Biochemist: The target is a Pseudomonas protein containing a lysozyme inhibitor LprI N-terminal domain. The site is mostly helical, and the binder is a 65-residue minibinder.

Target: MKRHAYALAIAAALSCGNSAFAMDQDALLFEQATMNAFKSCANKAVIAGTRIGDTGRFSDTDSCVAQALAQIEPVYQKALTSLQNNGTARRCLQTYYSNWLALIKSLPELQSKPPSSVLLTANGGERRLNQYWQFVVSAR

Starting binder: SSWADGMTDKEKIRNIMAYAPLIAELEKRKKENEKKGDDSEKAKEENEALDELIEIVKELLAALD

A model of the two together, with the target as the first chain:
Amino acid sequence: MKRHAYALAIAAALSCGNSAFAMDQDALLFEQATMNAFKSCANKAVIAGTRIGDTGRFSDTDSCVAQALAQIEPVYQKALTSLQNNGTARRCLQTYYSNWLALIKSLPELQSKPPSSVLLTANGGERRLNQYWQFVVSAR
Amino acid sequence: SSWADGMTDKEKIRNIMAYAPLIAELEKRKKENEKKGDDSEKAKEENEALDELIEIVKELLAALD
Repeated sequence: MKRHAYALAIAAALSCGNSAFAMDQDALLFEQATMNAFKSCANKAVIAGTRIGDTGRFSDTDSCVAQALAQIEPVYQKALTSLQNNGTARRCLQTYYSNWLALIKSLPELQSKPPSSVLLTANGGERRLNQYWQFVVSAR
Repeated sequence: SSWADGMTDKEKIRNIMAYAPLIAELEKRKKENEKKGDDSEKAKEENEALDELIEIVKELLAALD
């Protein structure tokens, strides 16, 4: 019973650093949608590297990225609105989104590299996105 | 290398869900190349790249246990 009260007190006292705060569903959907889209498009970029000599081998990645950009924009706006009463969280969300945009837009160029290099780069990008997401979760 | 160190259960599940269909697609492409019977140097290079990548992805999956 008191653990929820302590979480609220901890969140208030640690507004600059720690999590334990329940997220709005729109923000949780945004995180899930951005991470799933990045992993899906990154997988297509890895696969493109195995299709040596195939004309059009890059089209799946390019289409995936274009589709993700269009689909995520309205989800981002809903997440941003859901945080309207928490200016720090909104700023952290904007930083996360900016980094997600940079990462997913890098995939069309990255896919011409060896597939193991694509895989490792995508894994690093995902770990960095998770770090930025922790700032959103921790924001007060 | 401990690329999985510090991952939450949510992150681990996300990566398992991403890597399983990746392995399936790589295996499918290998079978398609084998079915063609193409013995060209390029086809051999493609199959070697597929084998190496499948091994790497399986190792990444194993690290998530």

Structural biologist: All structures and outcomes here are computed predictions, untested by experiment. Each candidate is made from the parent, the best design so far.

Biochemist: What's the binding verdict on Y19N?

Structural biologist: Unfavorable: much weaker predicted binding. In binder helix 1, Y19 hydrogen-bonds to target K39 and N123 and rests against L119. Asparagine probably cannot span that distance, and the candidate has no reliable pose.

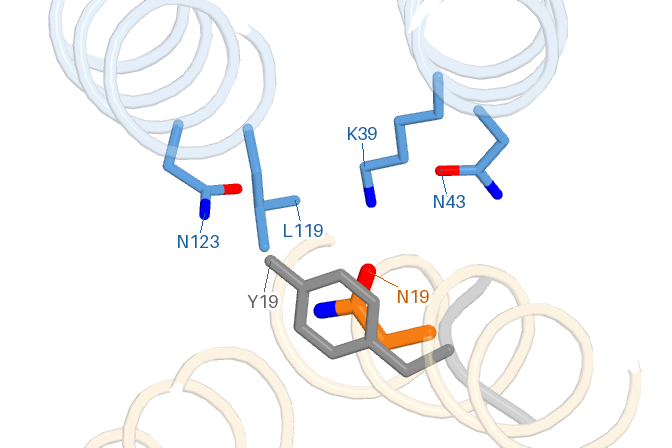
Y19N near target K39, L119 and N123, with the old side chain gray, the new one orange and target residues blue. Here and below, any dashes link polar atoms that lie close in one sampled model; the text goes by what most predictions agree on, which may be fewer bonds.

Biochemist: Imagine the parent with only A18R. How would affinity compare?

Structural biologist: It is predicted to be far lower. A18, in helix 1, lies against target K39, and its backbone hydrogen-bonds to N43. No convincing pose remains, perhaps because arginine crowds this spot and brings positive charge beside a lysine.

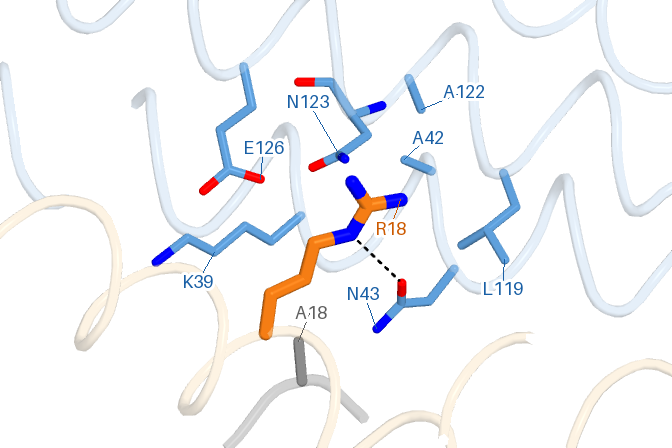
A18R near target K39, N43 and E126.

Biochemist: Is D5N with E11I and A18M an improvement or a regression?

Structural biologist: A large predicted regression. The backbone of binder loop residue D5 hydrogen-bonds to target R127, while helix 1's E11 forms a salt bridge with R127 and a hydrogen bond with N130. Isoleucine can make neither, and methionine enlarges position 18, but the pose is uncertain and no single change can be blamed.

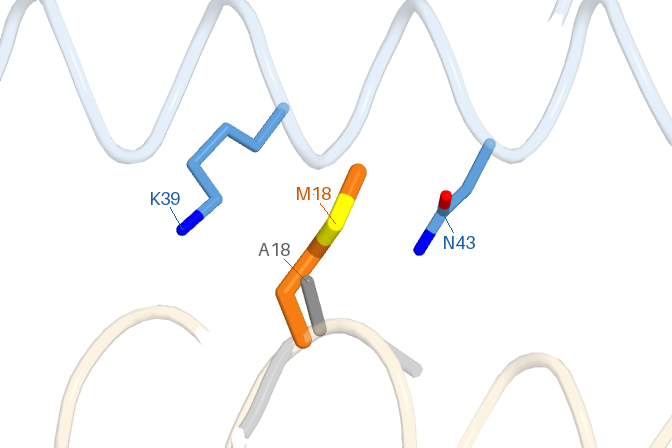
A18M near target K39 and N43.

Biochemist: Does E25W compromise binding?

Structural biologist: Yes, severely, in the prediction. E25 of helix 1 leans on target I47. Tryptophan may be too bulky there, though its contacts cannot be trusted enough to say.

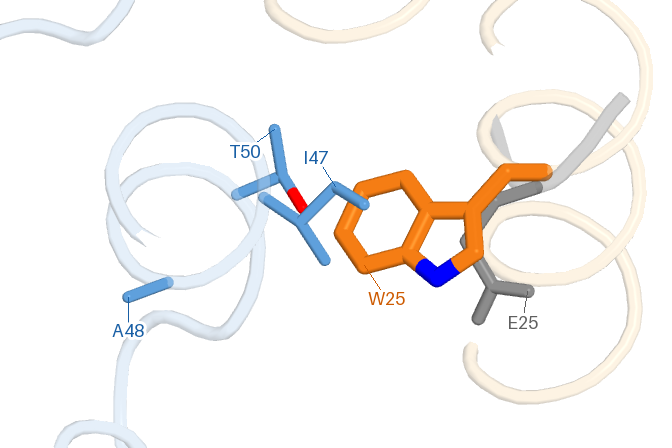
E25W laid onto the parent's pose, near target I47, A48 and T50.

Biochemist: Is Y19Q a gain-of-affinity change?

Structural biologist: No, predicted affinity falls sharply, with no dependable pose. Glutamine is longer than asparagine yet also fails, suggesting that tyrosine's ring positions its hydroxyl for target K39 and N123.

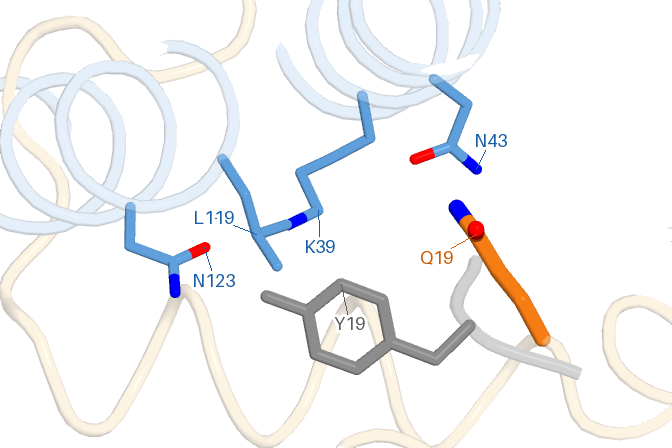
Y19Q laid onto the parent's pose, near target K39, L119 and N123.

Biochemist: What's the verdict on D5E, E25D and L26M together?

Structural biologist: Much weaker modelled binding. In the parent, D5 meets target R127, E25 meets I47, and helix 1's L26 grazes I47 and T50. The changes are chemically mild, and with the new placement unresolved, contacts don't explain the loss.

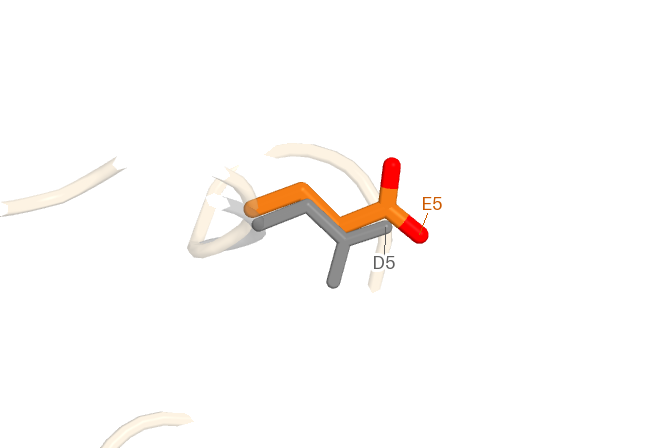
D5E laid onto the parent's pose, with no target residue close enough to draw.

Biochemist: Suppose the only difference is L22I. How does affinity compare?

Structural biologist: Far lower, as computed. L22, in helix 1, nestles against target N43 and I47. Isoleucine is similarly hydrophobic but branches nearer the backbone, and the lack of a clear pose suggests that shape matters.

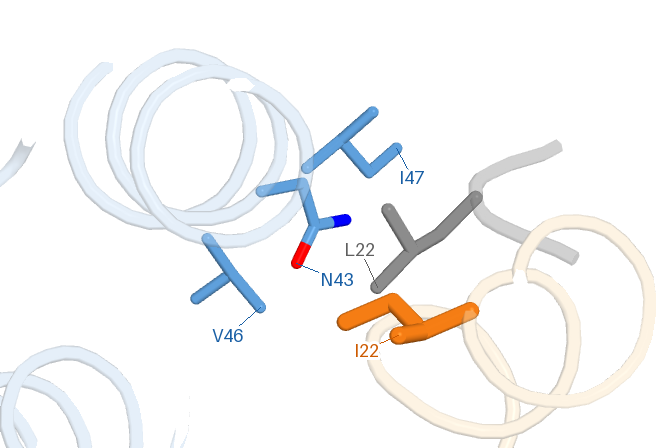
L22I near target N43, V46 and I47.

Biochemist: Is L22A an improvement or a regression?

Structural biologist: A large predicted regression. Alanine only brushes target I47, and the binder shifts. Its W3 and D5 lose backbone hydrogen bonds to target R127, and its R14 loses a salt bridge to E31, despite new packing elsewhere. Leucine's size and shape apparently help seat the whole helix.

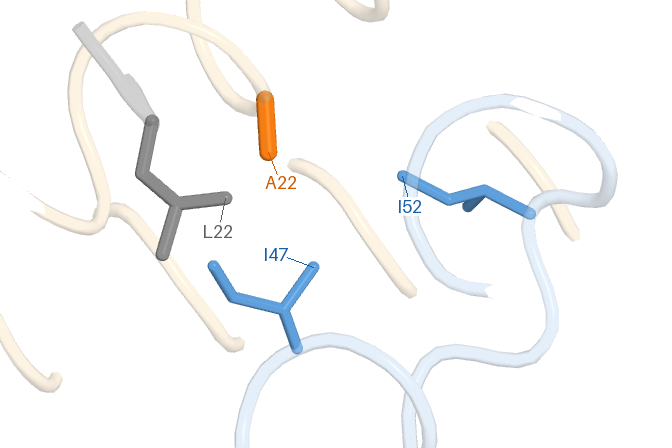
L22A near target I47 and I52, with the parent laid onto the new pose.

Biochemist: Do G6Y, K10Y and A18N compromise binding?

Structural biologist: Yes, the predicted loss is large, and no credible pose emerges. Binder loop residue G6 originally skims target R127, and helix 1's K10 pairs with E31. Losing that charge pair or enlarging A18 could hurt, but the effects are inseparable.

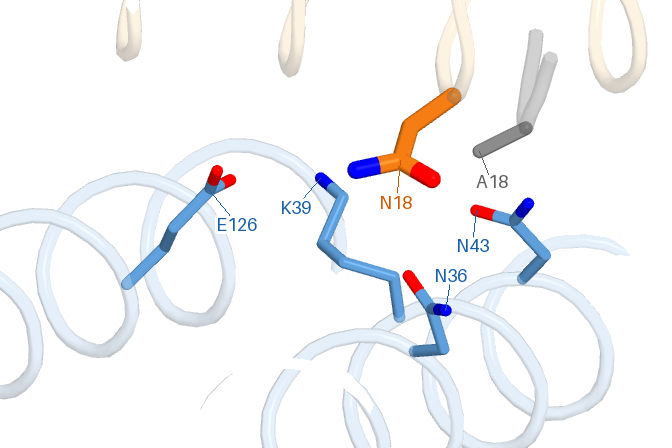
A18N near target N36, K39 and N43.

Biochemist: Does L60V gain affinity?

Structural biologist: No, expected affinity drops steeply. L60, in helix 2, contacts target L119. Valine may be too short to reach it, though the new arrangement is uncertain.

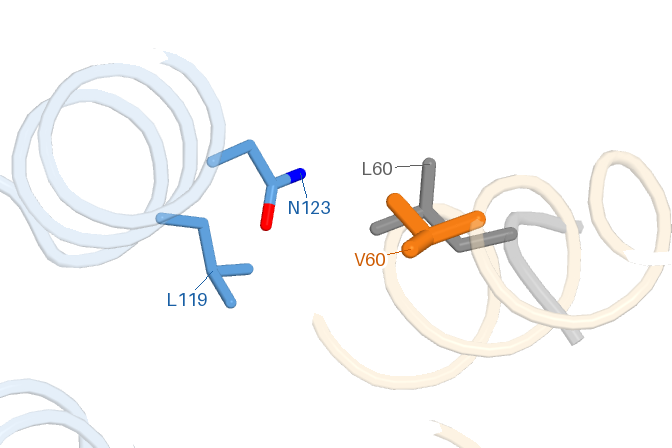
L60V near target L119 and N123.

Biochemist: What's the verdict on E46P?

Structural biologist: Indifferent: no real predicted change, so the starting design remains the parent. E46, in helix 2, only grazes target T50 and R51, and proline makes no lasting contact. There seems to be little to lose here.

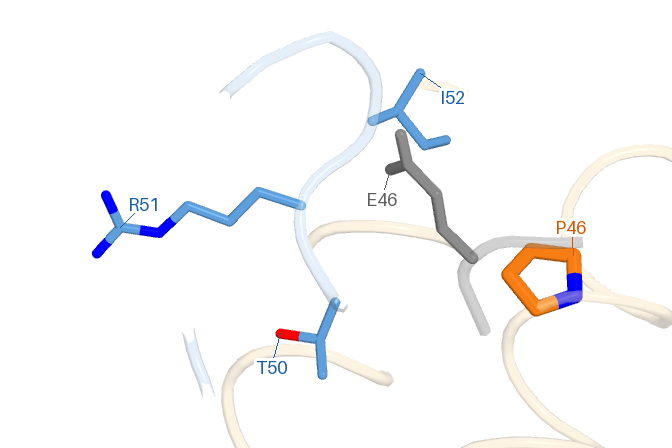
E46P near target T50, R51 and I52.

Biochemist: Imagine N15S alone. How would affinity compare?

Structural biologist: Predicted affinity is higher, and this becomes the parent. N15, in helix 1, hydrogen-bonds to target K39 and E126; serine keeps only E126. Binder E11 gains a hydrogen bond to target Q134, and binder E46 and I56 now meet T50 and S116 respectively, although Y19 leaves target L119. The smaller side chain may let the helices settle better.

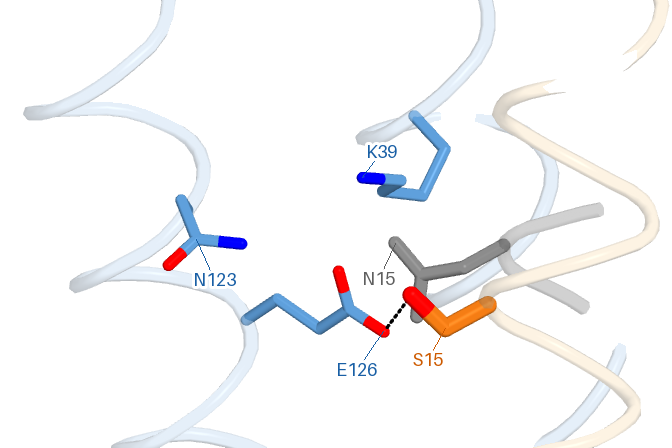
N15S near target K39, N123 and E126.

Biochemist: Are A4N, E11D and L53V together an improvement or a regression?

Structural biologist: A predicted regression. In helix 2, L53 covers target V46, P115, S116 and L119, while valine keeps only V46 and P115. Binder D11 loses the bond to Q134, and loop residue N4 picks up just a faint contact with target R127. Shorter reach is a plausible cause, but no change is isolated.

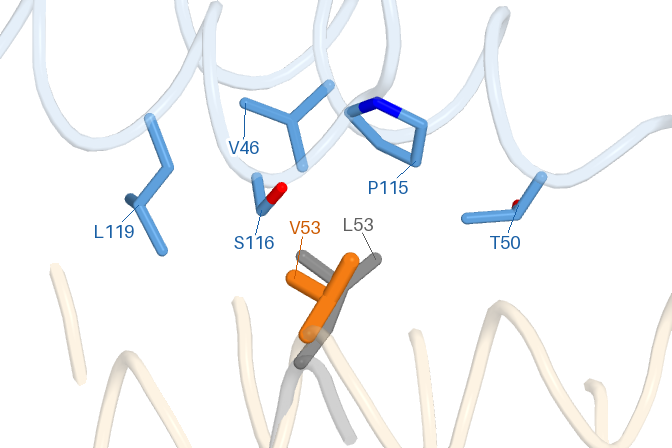
L53V near target V46, P115, S116 and L119.

Biochemist: Does L60E compromise binding?

Structural biologist: Yes, heavily, according to the model. Glutamate trades leucine's packing against target L119 and N123 for a hydrogen bond to N123, and contacts elsewhere with Q134, I52 and T50 disappear. Together with valine, this suggests position 60 needs both reach and hydrophobicity.

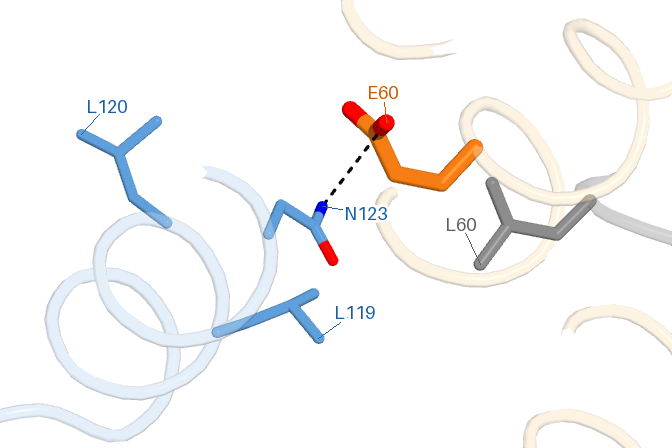
L60E near target L119, L120 and N123.

Biochemist: Is E11Q a gain-of-affinity change?

Structural biologist: Yes, predicted affinity improves, and it joins N15S in the parent. Glutamine stays against target N130 without the bond to Q134, while binder Y19 and L26 gain packing on K39 and I47 respectively. Keeping the length while shedding negative charge may suit a surface bearing target E31 and E126.

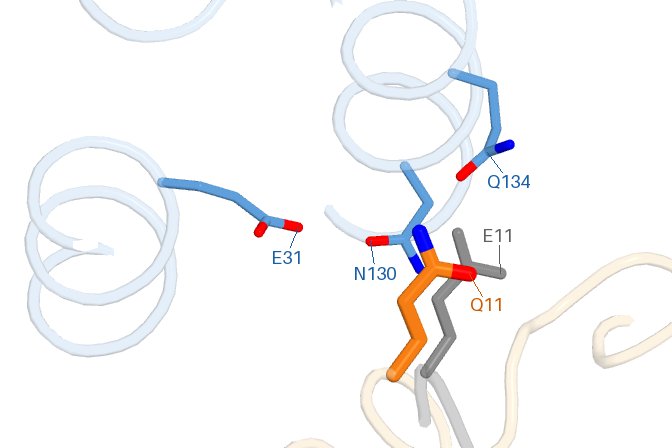
E11Q near target E31, N130 and Q134.

Biochemist: What's the verdict on R14W, E46R and A49L?

Structural biologist: Favorable: stronger predicted binding, so all three carry forward. In helix 1, W14 lies against target E31 and Q32, giving up arginine's E31 salt bridge and M35 contact. In helix 2, L49 covers target T50 and P115, where alanine hardly reaches P115, while R46 lets go of T50. Binder Q11 gains a hydrogen bond to E31, and binder L53 loses V46 and L119. Added nonpolar packing may outweigh the losses, but the credit cannot be divided.

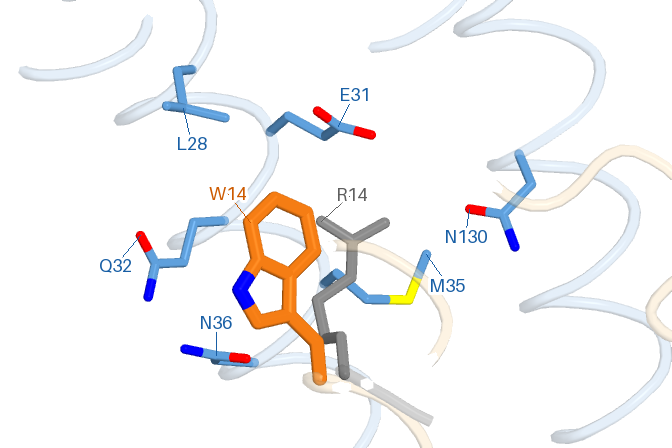
R14W near target E31, Q32 and M35.

Biochemist: Which design comes out best?

Structural biologist: That candidate, carrying E11Q, R14W, N15S, E46R and A49L. It is predicted to bind far better than the start, with a confidently modelled interface.

Final binder: SSWADGMTDKQKIWSIMAYAPLIAELEKRKKENEKKGDDSEKAKERNELLDELIEIVKELLAALD

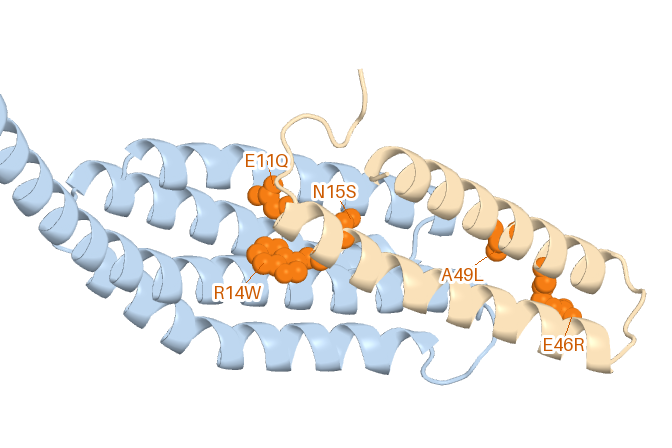
The final complex, with the target pale blue, the binder pale orange and side chains that differ from the start as orange spheres.

Biochemist: So what does this target want from a binder?

Structural biologist: On helix 1, the predictions favor tyrosine at 19 for target K39 and N123, leucine at 22 for N43 and I47, and a small alanine at 18. They prefer serine at 15 facing target E126 and neutral glutamine at 11 against N130. On helix 2, they favor leucine at 60 against target L119. Tryptophan at 14 and leucines at 49 and 53 are supported only by combined changes, while position 46 appears tolerant. They argue against bulk at 18 or 25, amides in place of the ring at 19, shrinking or rebranching the leucine at 22, and a shorter or acidic side chain at 60.